The target was the FAD assembly factor SdhE from Hyphomicrobiales, or possibly one domain of it. Its binding site lay across helices and loops, where aromatic side chains sat among charged ones.

Target sequence: MADEKFEERRRRAHFRAWRRGTRELDLLVGRYGDSVLRSADEQQLAEFERLLELPDLALYSWIVGREEVPAEHQSAMISGLIAFHKRERNSDVEIPQR

Starting 81-residue minibinder: MSEKERLAKEYLRKFFEKAKNKSPEEIEKDAEEMKEFFVKELGMLSEKQAEEAVKYVLGFLQVGLSTPEEMAELIFYLFYQ

The binder faced the target's His14, Phe15 and Trp18 with its third and fourth helices and the loop connecting them. Each candidate was made from, and compared with, the best sequence so far, called the working design. All structures and binding effects described here were computed, not measured.

## Candidate 1: Leu78 to Tyr

Swapping Leu78 to Tyr left the binder's predicted hold looser. In the fourth helix, Leu78 had rested against the target's Trp18. Tyrosine may have been too bulky there, although the variant yielded no reliable structure to show it. The starting sequence remained the working design.

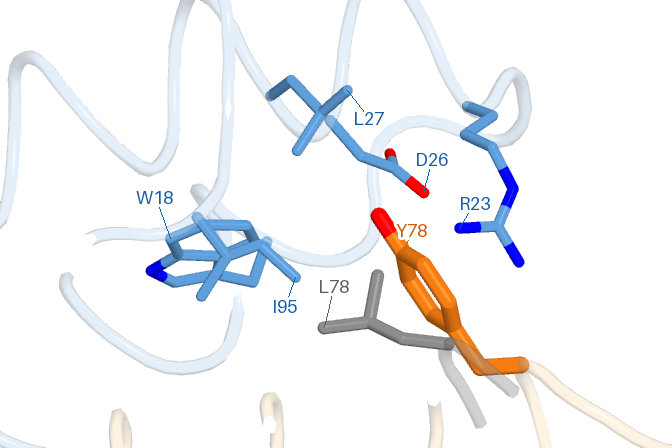
Leu78 to Tyr, with the old side chain gray, the new one orange, and target residues including Trp18 and Arg23 blue. Only one of the repeated predictions is pictured each time, with dashes for its possible hydrogen bonds; the text goes by what most predictions agree on, which may be fewer bonds.

## Candidate 2: Gln81 to Tyr

The Gln81 to Tyr variant was predicted to keep roughly the same affinity. Neither side chain engaged the target steadily from the binder's final position. The binder's Tyr77 lost its contacts with the target's Gly21 and Asp26, at no evident cost. The swap was not kept.

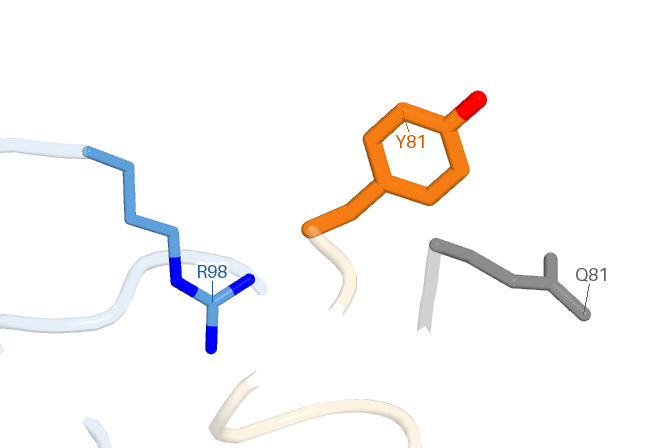
Gln81 to Tyr, shown with the target's Arg98.

## Candidate 3: Leu74 to Phe

The computed effect of Leu74 to Phe was weaker binding. From the fourth helix, Leu74 had nestled among the target's Phe15, Trp18 and Arg19. The variant could not be placed with confidence, perhaps because a rigid ring crowded that space. Leucine stayed.

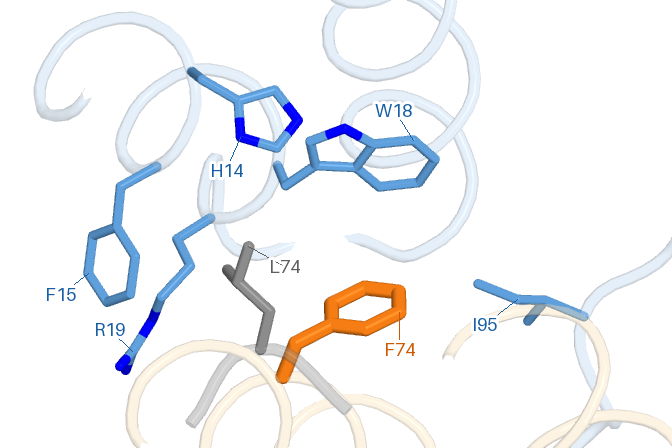
Leu74 to Phe, overlaid on the earlier pose beside the target's Phe15, Trp18 and Arg19.

## Candidate 4: Ser66 to Met and Tyr80 to Phe

Ser66 to Met with Tyr80 to Phe was a predicted improvement, and this candidate became the working design. In the connecting loop, Ser66 had hydrogen-bonded to the target's His14, whereas methionine lay against both His14 and Phe15. The binder's Val63 also gained contact with that histidine as its Phe60 lost it. Position 80, in the fourth helix, made no lasting target contact with either ring. Because the swaps came together, neither could be credited alone.

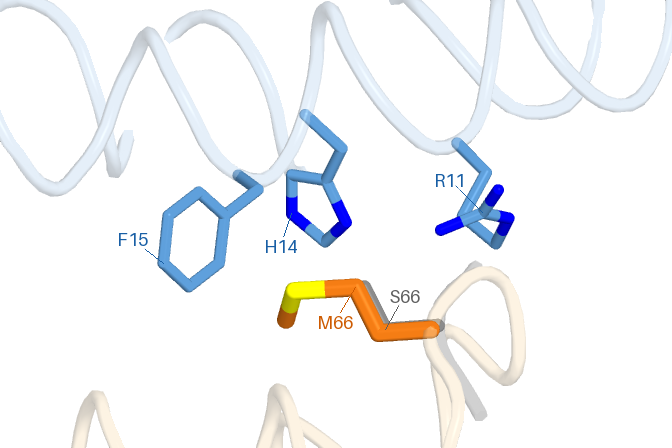
Ser66 to Met, with the target's Arg11, His14 and Phe15.

## Candidate 5: Phe60 to Met

Phe60 to Met left the modelled grip far looser. This third-helix ring had leaned on the target's Trp18, and with methionine no dependable binding arrangement emerged. A flexible chain probably replaced the flat aromatic face poorly, and the swap was dropped.

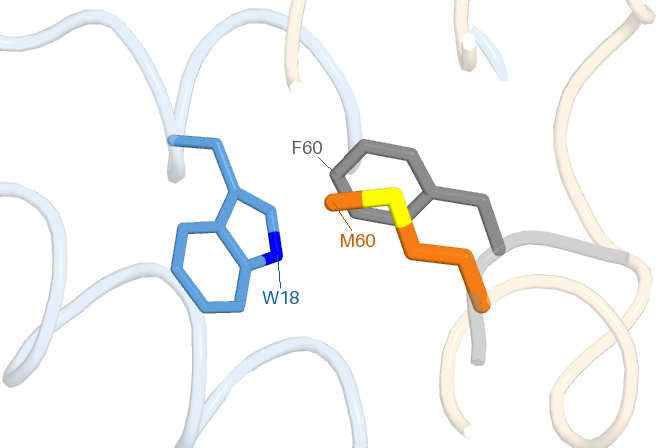
Phe60 to Met, beside the target's Trp18.

## Candidate 6: Glu52 to Trp and Phe60 to Met

The variant combining Glu52 to Trp and Phe60 to Met was expected to lose much affinity. Glu52, in the third helix, had no steady target partner, while Phe60 had met the target's Trp18. The new complex was uncertain. Since Phe60 to Met had been very damaging alone, the pair revealed little about tryptophan. Neither swap was retained.

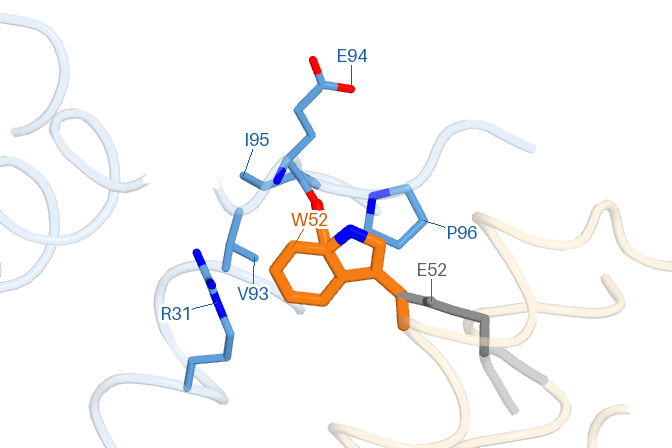
Glu52 to Trp, with the target's Arg31 and Val93 through Pro96.

## Candidate 7: Leu65 to Trp

The predicted effect of Leu65 to Trp was much weaker binding. Leu65 had reached from the connecting loop in among the target's Arg10, His14, Leu37 and Arg38. Arginine stems can line a nonpolar niche, and tryptophan plausibly overfilled this one, though its placement was unresolved. The working design stood.

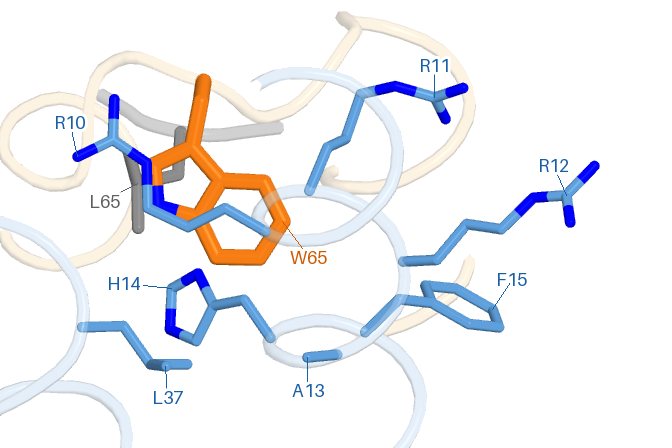
Leu65 to Trp, overlaid on the earlier pose near the target's Arg10, His14 and Leu37.

## Candidate 8: Leu78 to Ile

Leu78 to Ile was a computed impairment and was set aside. Leucine had touched the target's Trp18 and formed a backbone hydrogen bond to its Arg23, while isoleucine gave no trustworthy contacts. With both a larger residue and an equally sized one faring worse, leucine's particular shape seemed to matter.

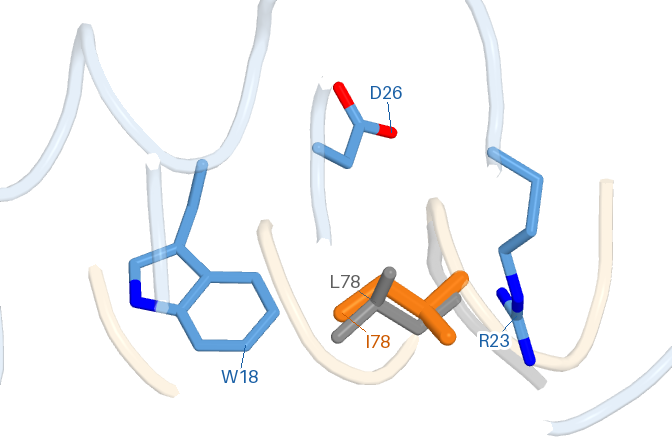
Leu78 to Ile, with the target's Trp18, Arg23 and Asp26.

## Candidate 9: Val63 to Thr

Val63 to Thr greatly loosened the predicted hold. Late in the third helix, valine had contacted the target's His14, Asp34 and Arg38, its backbone hydrogen-bonding to that arginine. Threonine has a similar shape but trades a methyl for a hydroxyl, which may have been costly to bury. The variant found no convincing fit and was discarded.

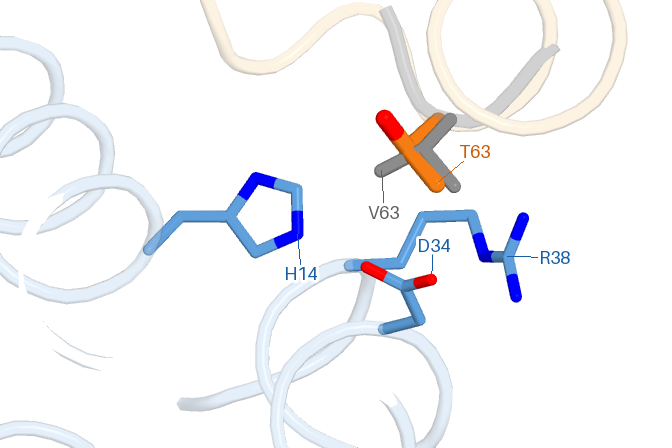
Val63 to Thr, with the target's His14, Asp34 and Arg38.

## Candidate 10: Leu65 to Gly

The Leu65 to Gly variant was predicted to lose a great deal of affinity. Glycine removed the side chain lying against the target's Arg10, His14, Leu37 and Arg38, and the binding mode became unclear. Alongside the tryptophan result, this suggested a niche suited to intermediate size. Leu65 was kept.

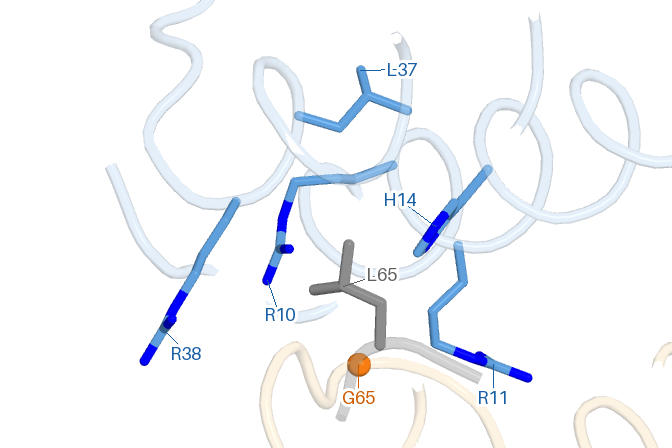
Leu65 to Gly, with the target's Arg10, His14, Leu37 and Arg38.

## Candidate 11: Leu74 to Gly

With Leu74 to Gly, binding was expected to become far weaker. No reliable complex was obtained, but glycine presumably left a gap beside the target's Phe15, Trp18 and Arg19 and may have destabilized the binder's helix. Leucine, having outranked both a larger and a smaller residue, remained.

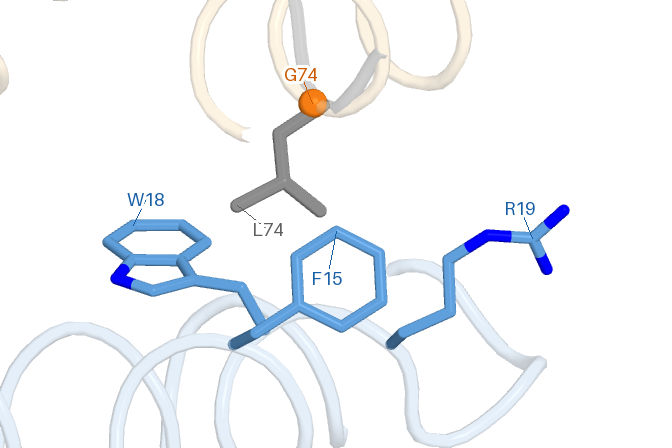
Leu74 to Gly, overlaid on the earlier pose with the target's Phe15, Trp18 and Arg19.

## Candidate 12: Phe60 to Tyr and Leu65 to Ala

Phe60 to Tyr with Leu65 to Ala was a severe predicted impairment. One swap added a hydroxyl to the ring that had met the target's Trp18, and the other shortened the side chain beside its His14 and Leu37. Either could have been responsible, and the resulting structure was too doubtful to interpret. Both were dropped.

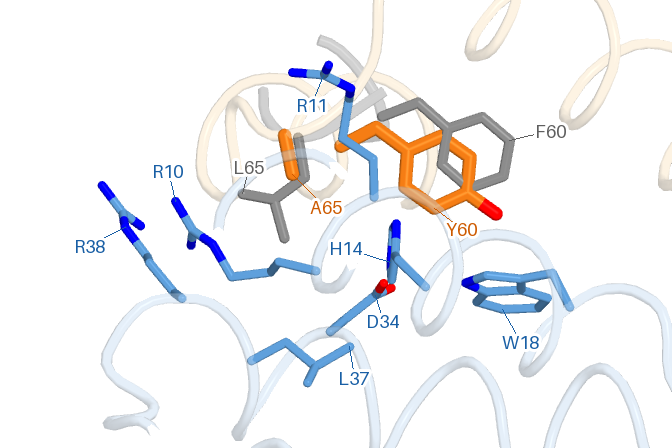
Phe60 to Tyr and Leu65 to Ala, with target residues including His14, Trp18 and Leu37.

## Candidate 13: Glu52 to Ile

Glu52 to Ile left the modelled hold far tighter. Where glutamate had lacked a steady partner, isoleucine settled against Glu94 in the target's C-terminal tail. Nearby, the binder's Lys55 formed a salt bridge with that Glu94, its Tyr56 hydrogen-bonded to the same residue's backbone, and its Gln49 met the target's Gln97. Replacing a negative charge with a nonpolar surface may have let the tail's glutamate approach. This became the working design.

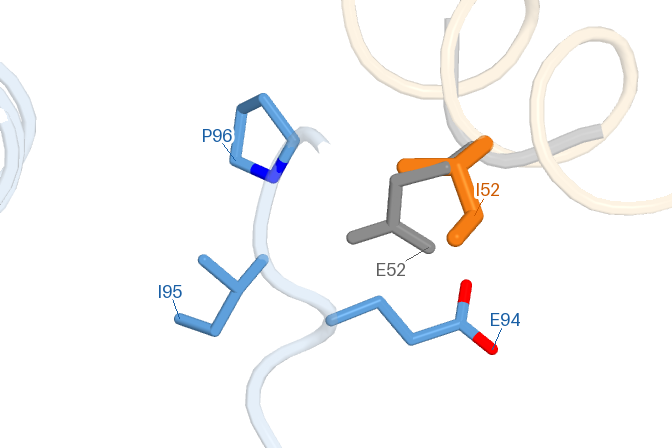
Glu52 to Ile, with the target's Glu94, Ile95 and Pro96.

## Candidate 14: Phe60 to Val

The Phe60 to Val variant was computed to lose affinity sharply and was not adopted. Its position on the target was uncertain, but valine was probably too short to reach the target's Trp18 as phenylalanine had. Like methionine, it also lacked a ring.

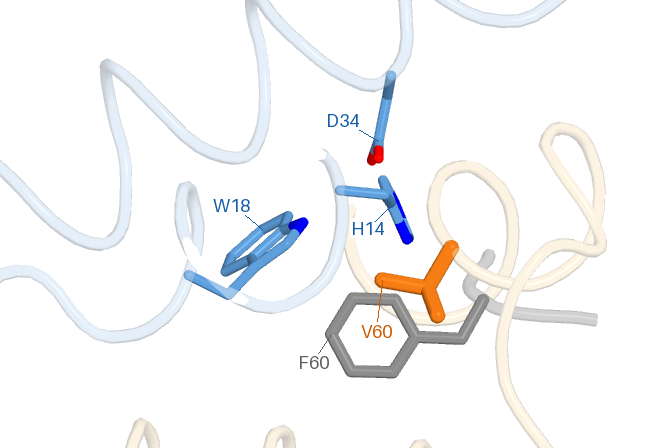
Phe60 to Val, with the target's His14, Trp18 and Asp34.

## Candidate 15: Met66 to Ser

The predicted effect of Met66 to Ser was stronger binding, and the swap was carried forward. The loop gave up methionine's packing against the target's His14 and Phe15 and regained its hydrogen bond to His14. The binder's Phe60 again touched that histidine in place of Val63. This hinted that Tyr80 to Phe had supplied the gain in candidate 4, although no contact explained how, and position 52 had since changed.

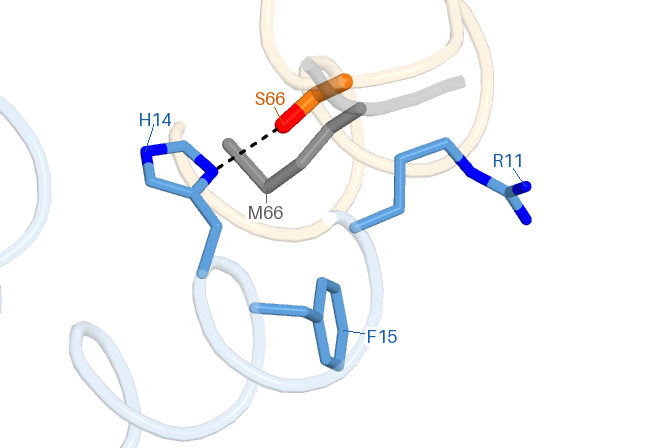
Met66 to Ser, with the target's Arg11, His14 and Phe15.

## Candidate 16: Tyr77 to Met

Tyr77 to Met was a large predicted impairment. This fourth-helix tyrosine had lain against the target's Arg19 and Asp26, hydrogen-bonding to Asp26 and the Gly21 backbone. The variant had no well-defined pose, plausibly because methionine offered neither ring nor hydroxyl. Tyrosine stayed.

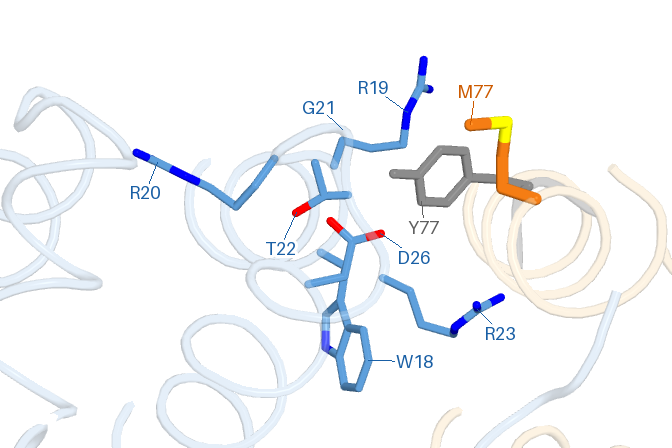
Tyr77 to Met, with target residues including Arg19, Gly21 and Asp26.

## The final design and the target's preferences

Candidate 15 was the best overall, with a confidently predicted interface. It ranked far above the start, differing only by Glu52 to Ile and Tyr80 to Phe.

Final sequence: MSEKERLAKEYLRKFFEKAKNKSPEEIEKDAEEMKEFFVKELGMLSEKQAEIAVKYVLGFLQVGLSTPEEMAELIFYLFFQ

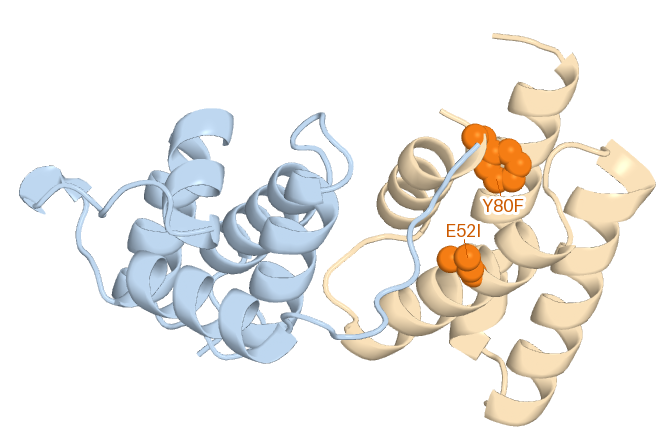
The final complex, with the target pale blue, the binder pale orange, and side chains that differ from the start as orange spheres.

The predictions favored a closely fitted nonpolar core. The binder's aromatic Tyr56 and Phe60, with Leu74 and Leu78, surrounded the target's Trp18, while its compact Val63 and medium-sized Leu65 covered the patch around the target's Asp34 and Arg38.

Around that core, they favored matched polar groups: Ser66 for the target's His14, Tyr77 for its Gly21 and Asp26, and the acidic Glu70, never varied, for its Arg11. Nonpolar Ile52, accompanied by the binder's Gln49, Lys55 and Tyr56, extended the interface to the target's tail.

The changes to avoid, by these predictions, were returning to glutamate at binder position 52, removing the ring at 60 or 77, adding polarity at 63, and exchanging the leucines at 65, 74 and 78 for side chains of another size or shape.